A surface that interleaves acidic, basic and aromatic side chains poses a problem of chemical matching, since a binder must replace the water around polar groups while also covering nonpolar ones. The site considered here, on an N-acetyltransferase domain-containing protein from an unclassified Novosphingobium, was of this kind. All structures and effects came from computational assessment of the interface, and none from experiment.

Target sequence: MPSPQIIIRPAVPADAITIAAIHCESWRDAYAGLLDPAYLAGPVEADRRAVWADRFSNPSPTQTALLAETVSGDAAGFVCLFRDHDPRWGSLVDNLHVRPALRGRSIGEQLLRAAVAPLGADEAFHLWVFEANAGGVRFYQRLGGCVAGRAPDDLPAARGAPILRMVWQRAADLPSRD

Starting minibinder, of 70 residues: MESEEEREEKRERIYERFVEIKEEVLEEYGGSRNLYRIADNKMYKLAKEEGLSDEEFDRLKRRVWNLFRN

The two are predicted to dock like this:
Amino acid sequence: MPSPQIIIRPAVPADAITIAAIHCESWRDAYAGLLDPAYLAGPVEADRRAVWADRFSNPSPTQTALLAETVSGDAAGFVCLFRDHDPRWGSLVDNLHVRPALRGRSIGEQLLRAAVAPLGADEAFHLWVFEANAGGVRFYQRLGGCVAGRAPDDLPAARGAPILRMVWQRAADLPSRD
Amino acid sequence: MESEEEREEKRERIYERFVEIKEEVLEEYGGSRNLYRIADNKMYKLAKEEGLSDEEFDRLKRRVWNLFRN
């Protein structure tokens, strides 16, 4: 089966609630057993809403936020990138999530490619991913990302769970699509 | 020589200085695509003057920008 058609567009302030909902749903699904279950049961929702309300109310000039929608208009996933966030590691992808029901359809790959497409070919980009999120680690490695660092996460609900810095030293290291 | 408690207090003082640097850079350079590079250079200079390791610097920087709550 071919990948479902999706439309990727710039996110607008009205999308903040939708993006926060996807973020919360993705965290509850992917990080069950990793993050504090009391946090996932409640506080995560308000925290994600506050993050996205702030990002759209006080956008960084380097911020790019994109929303993926199905052709019927249903929100499927999002990505946010901050260009040139780190002089050693380049632009930062923070965050990339696809609704759990729609994973495995290359939507995450399409979002990542769309977010990095404006970068110059020699510009680096990076992200942090939980080490225990083996599916996420494999996904980024398949797309050419390399582990370049390891640290405990500072979110209290993560209780020090290790995160990996995944780096592409050049945007061109993201392999071309077939 | 430095106790772990003294080191932790030092890191907290430096964290507060990083927050000040962030606020200053956002006010002066908030419209610039180079704002993160400018902030990072100022924070790194302070971190090295205070004798922080690169790992300590990276940890405080992640805290200041609040970017890793994914």

Each variant carried binder mutations and was compared with the baseline, the best design up to that point. The first had lysine in place of Arg37, which lacked a steady contact, and serine in place of Arg59, which formed a salt bridge from helix 3 to target Asp154. Predicted binding was improved, and both mutations were kept. Ser59 only grazed Asp154, as Lys37 did target Pro87, while binder Arg69 gained a salt bridge to Asp154. The shorter serine may have freed that carboxylate for a new partner, although neither mutation was tested alone.

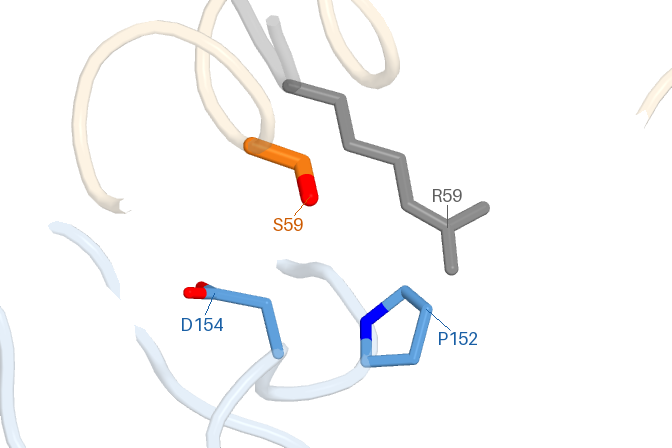
Serine (orange) in place of Arg59 (gray), with target Pro152 and Asp154 (blue). In every panel, a dashed line is a polar contact in that particular model; only those that persist from model to model count as bonds in the text.

Isoleucine was then put in place of Leu67, a residue of the binder's C-terminal tail that lay against target His85, Leu92 and Asp94. This was predicted to boost binding greatly and became the baseline. Isoleucine touched the same residues, but the backbones of binder Asn66 and Arg69 gained hydrogen bonds to target Arg55 and Trp27, respectively. Its β-branched side chain may have favored a better-fitting tail conformation.

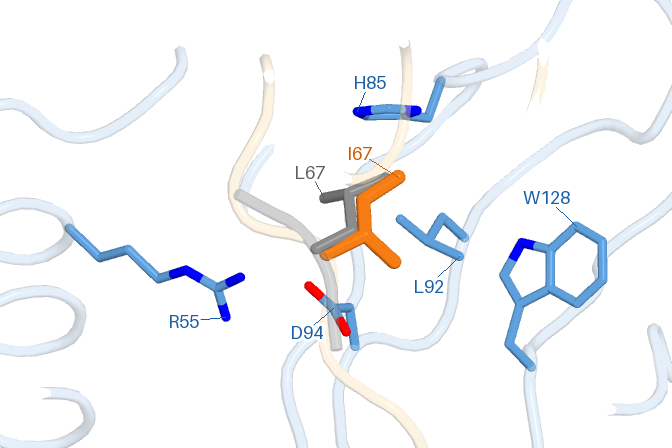
Isoleucine in place of Leu67, with target His85, Leu92 and Asp94.

In helix 2, tyrosine was tried in place of Leu35, which rested on target Pro61. Predicted binding was reduced, and leucine stayed. Tyrosine kept the proline contact and added a hydrogen bond to target Ser60, so the contacts did not explain the loss.

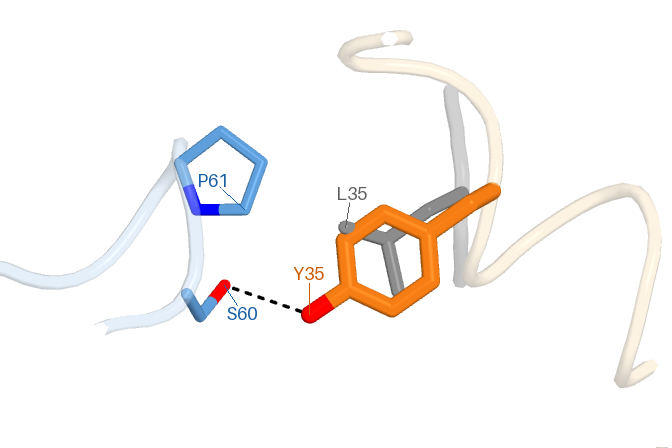
Tyrosine in place of Leu35, beside target Ser60 and Pro61.

The next variant had leucine in place of Lys61, the salt-bridge partner of target Asp86. It was predicted to impair binding severely and was discarded. No reliable bound arrangement emerged, plausibly because leucine could not compensate the aspartate's charge.

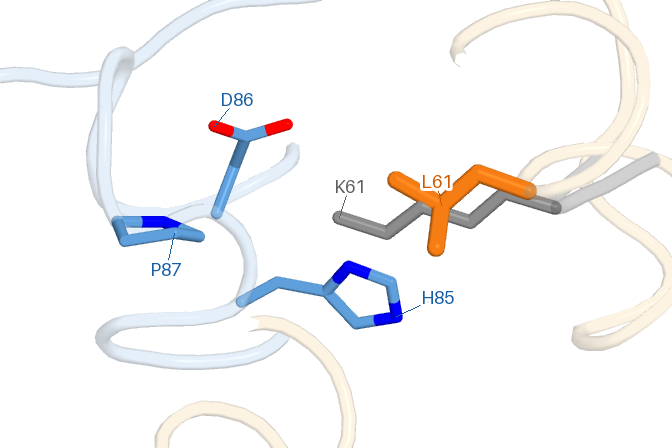
Leucine in place of Lys61, near target His85, Asp86 and Pro87.

Proline was introduced in place of Tyr36, which hydrogen-bonded to target Ser60 and lay against target Phe82 and His85. Predicted binding was sharply reduced, leaving the baseline as it was. Proline touched target Thr62 and His85 but neither Ser60 nor Phe82, and binder Leu35 left target Pro61. Both the lost aromatic ring and distortion of helix 2 may have contributed.

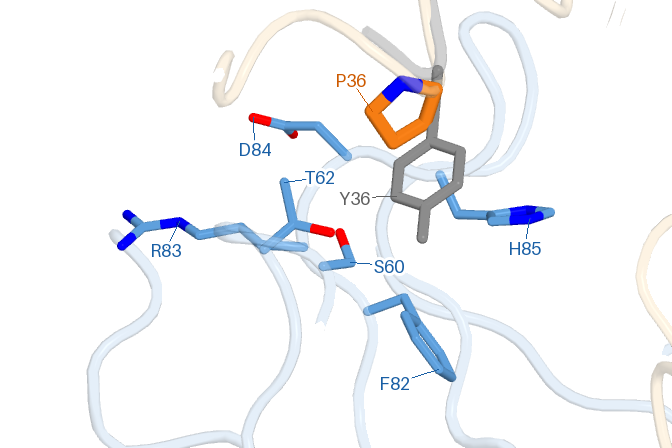
Proline in place of Tyr36, with target Ser60, Thr62, Phe82 and His85.

Another variant carried arginine in place of Asp58, which paired with target Arg165 and contacted target Trp128, while lying near the like charge of target Asp86. The mutation was predicted to diminish binding greatly and was dropped. The binder could not be placed with confidence; exchanging attraction to Arg165 for repulsion was a likely cause.

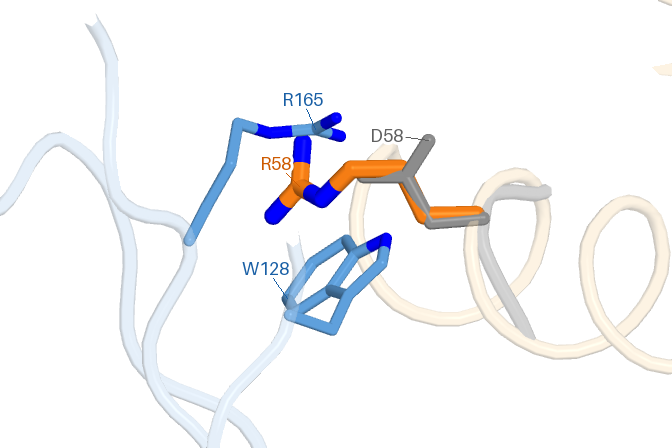
Arginine in place of Asp58, overlaid on the earlier design's pose, with target Trp128 and Arg165.

Four mutations then came together: alanine in place of Gly31, lysine in place of Asn66, glycine in place of Phe68 and serine in place of Asn70. Gly31 had skimmed target Pro61, and Asn66 had met target Val51 and Arg55. Phe68 had nestled among target residues including His23, Trp52 and Arg55, and Asn70 had hydrogen-bonded to target Asn95, Leu96, Trp128 and Tyr140. Predicted binding was improved, and all four entered the baseline.

Ala31 and Lys66 made only marginal contacts. Gly68 gave up the ring's packing but kept a backbone hydrogen bond to target Asp94, Ser70 still bonded to those four partners of the asparagine, and the backbone of binder Arg69 gained a bond to target His97. Smaller residues may have let the tail settle along the target's strands, though no single mutation could be credited.

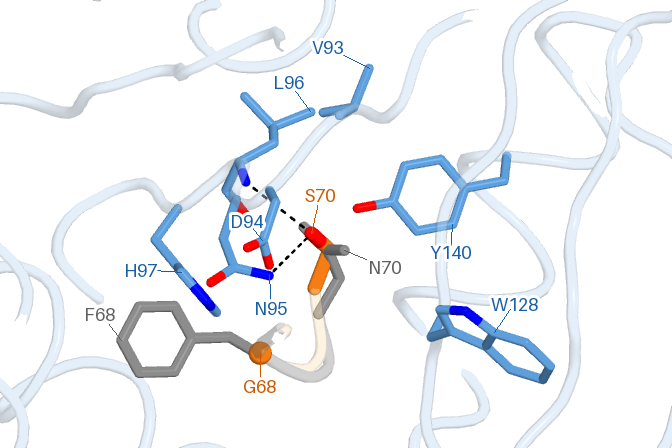
Serine in place of Asn70 and glycine in place of Phe68, with target Asp94, Asn95, Leu96, Trp128 and Tyr140.

Proline in place of Tyr36 was next combined with asparagine in place of Asp40. The tyrosine still met target Ser60, Phe82 and His85, and the aspartate lay on target Pro87, close to target Asp86. The pair was predicted to impair binding strongly and was rejected. Asn40 bonded to the backbone of His85, but proline again forfeited Ser60 and Phe82, probably repeating the harm it had done alone.

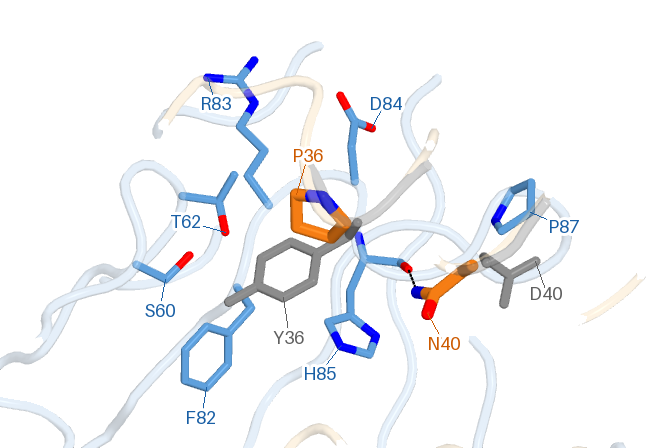
Proline in place of Tyr36 and asparagine in place of Asp40, with target Ser60, Phe82, His85 and Pro87.

Tyrosine in place of Leu35 was paired with leucine in place of Lys61, altering the respective partners of target Pro61 and Asp86. Predicted binding was greatly reduced, and neither was kept. The complex could not be modelled reliably, as with Leu61 alone, which pointed to the missing salt bridge.

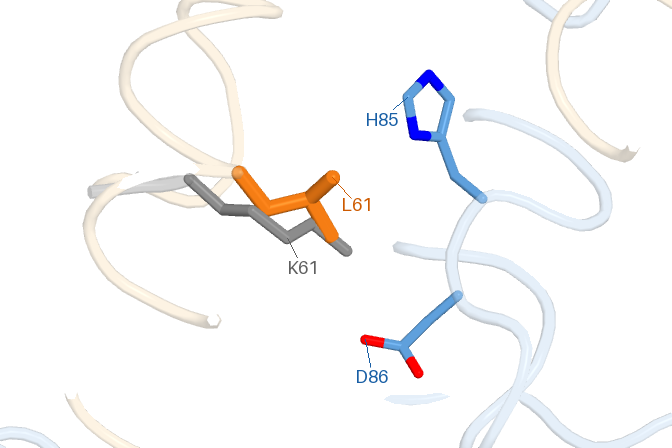
Leucine in place of Lys61, beside target His85 and Asp86.

A further variant had leucine in place of Asp40, serine in place of Glu55, tryptophan in place of Arg63 and lysine in place of Arg69. The first three had touched target Pro87, Ala151 and Asp154, respectively, while Arg69 bridged target Asp153 and Asp154. The set was predicted to diminish binding markedly and was not adopted. Leu40 stayed on Pro87, Ser55 lost steady contact, and Trp63 scarcely reached Asp154. Lys69 touched more of the target but paired only with Asp153, so weaker engagement of this acidic loop was one possible cause.

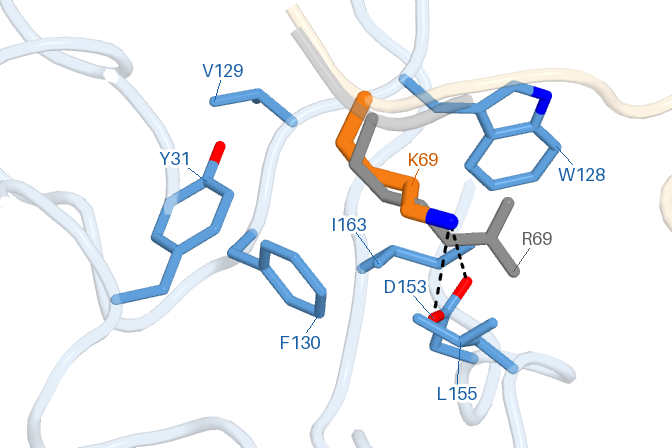
Lysine in place of Arg69, with target Trp128, Phe130, Asp153 and Ile163.

Lysine in place of Arg69 was also tried with lysine in place of Leu35, histidine in place of Tyr36 and leucine in place of Arg62. Arg62 had lain against target Trp128 and Ile163 and paired with target Asp154; the others had the contacts already described. Predicted binding was much reduced, and the baseline stood. Lys35 traded target Pro61 for a hydrogen bond to target Ser60, His36 retained only target His85, and neither Leu62 nor Lys69 paired with Asp154. Lost packing and lost charge pairing may both have mattered.

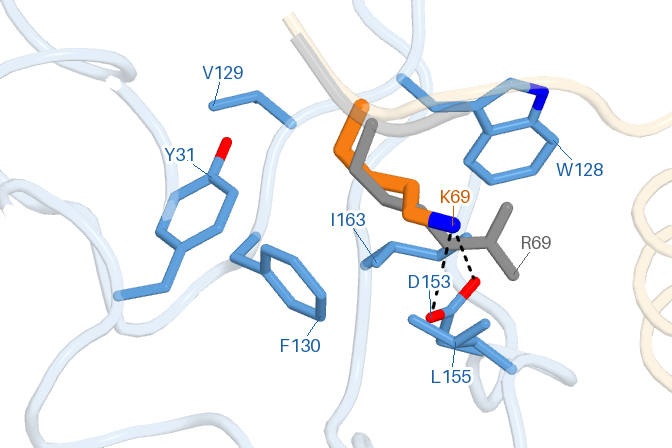
Lysine in place of Arg69, among target Trp128, Val129, Phe130 and Asp153.

Asparagine in place of Asp40, the neighbor of target Asp86 and Pro87, was then examined alone. It was predicted to impair binding, so aspartate remained. Asn40 hydrogen-bonded to target His85, but binder Leu35 lost target Pro61 and binder Tyr36 lost its bond to target Ser60. Relieving the apparent repulsion may have come at the price of shifting helix 2.

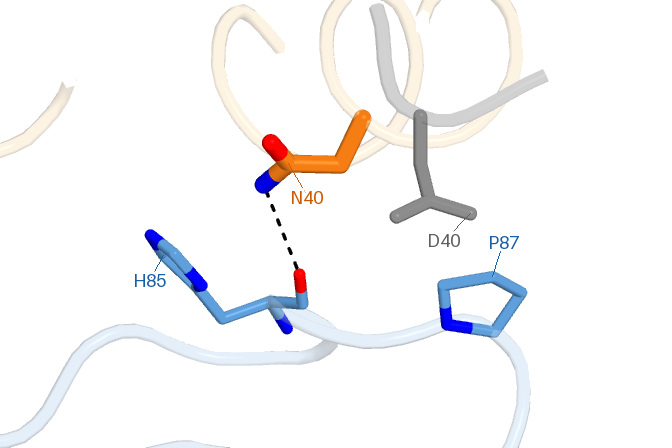
Asparagine in place of Asp40, with target His85 and Pro87.

The same mutation beside target Pro87 was combined with valine in place of Ile14, a helix 1 residue with no persistent target contact. Predicted binding was greatly reduced, and the pair was set aside. Asn40 again bonded to target His85, while binder Ser70 lost contacts with target Leu127 and Tyr140. Valine also lay off the interface, so any added penalty was presumably indirect, perhaps through the binder's internal packing.

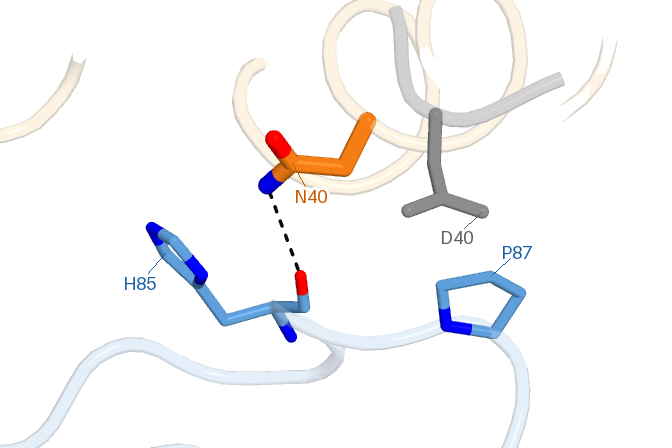
Asparagine in place of Asp40, near target His85 and Pro87.

Phenylalanine in place of Gly30, lysine in place of Arg33, glycine in place of Ser59 and tyrosine in place of Lys61 were introduced together. Gly30 had brushed target Pro61, Arg33 had bonded to that proline's backbone, Ser59 had touched target Asp154, and Lys61 had paired with target Asp86. The variant was predicted to diminish binding severely and was discarded. It gave no dependable pose, consistent with a need for Lys61, although the other mutations could have contributed.

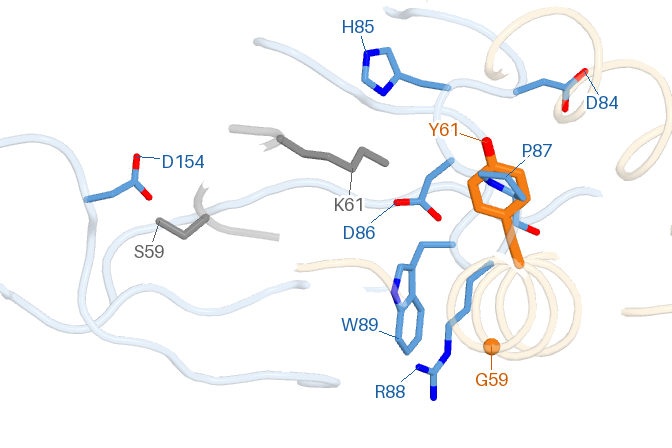
Tyrosine in place of Lys61 and glycine in place of Ser59, overlaid on the earlier design's pose, with target Asp86, Arg88 and Asp154.

Leucine in place of Lys61, still the partner of target Asp86, was retested alone on the baseline with the remodelled tail. Predicted binding was again sharply reduced, and lysine was retained. This time a pose was obtained, in which leucine hardly reached Asp86 and helix 2 lost contacts with target Pro61 and Pro87. The salt bridge thus appeared to help position the neighboring helix as well.

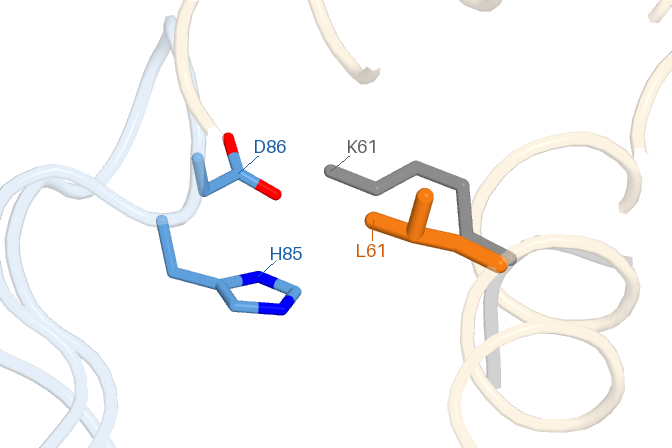
Leucine in place of Lys61, with target His85 and Asp86.

The best design overall carried Ala31, Lys37, Ser59, Lys66, Ile67, Gly68 and Ser70. Its predicted binding was greatly improved over the start, and its interface was modelled with confidence.

Final sequence: MESEEEREEKRERIYERFVEIKEEVLEEYGASRNLYKIADNKMYKLAKEEGLSDEEFDSLKRRVWKIGRS

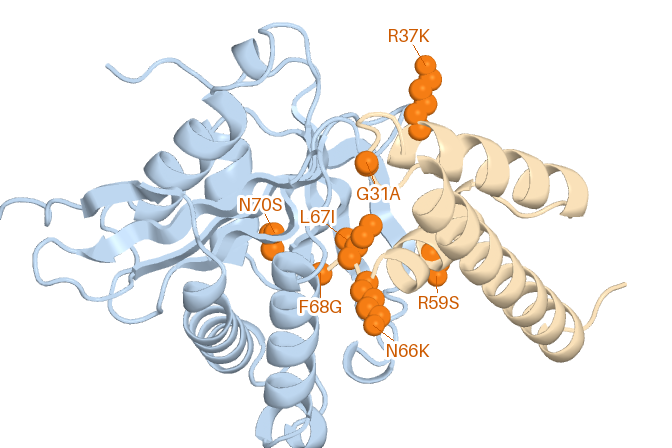
The final complex, with the target pale blue, the binder pale orange and the side chains that differ from the start as orange spheres.

Taken together, the predictions favored a binder that matched the target's charges: Lys61 for target Asp86, Asp58 for target Arg165 and, on evidence from combined mutations only, Arg62 and Arg69 for the target's Asp153–Asp154 loop. On helix 2 they favored aliphatic Leu35 against target Pro61, aromatic Tyr36 against target Ser60, Phe82 and His85, and aspartate over asparagine at position 40. In the tail they favored β-branched Ile67, the clearest single gain, and, as part of a group, small residues at 68 and 70 that hydrogen-bonded to the target's strands. They disfavored removing the charge at 61, reversing it at 58 and placing proline at 36, and new hydrogen bonds at 35 or 40 brought no predicted benefit.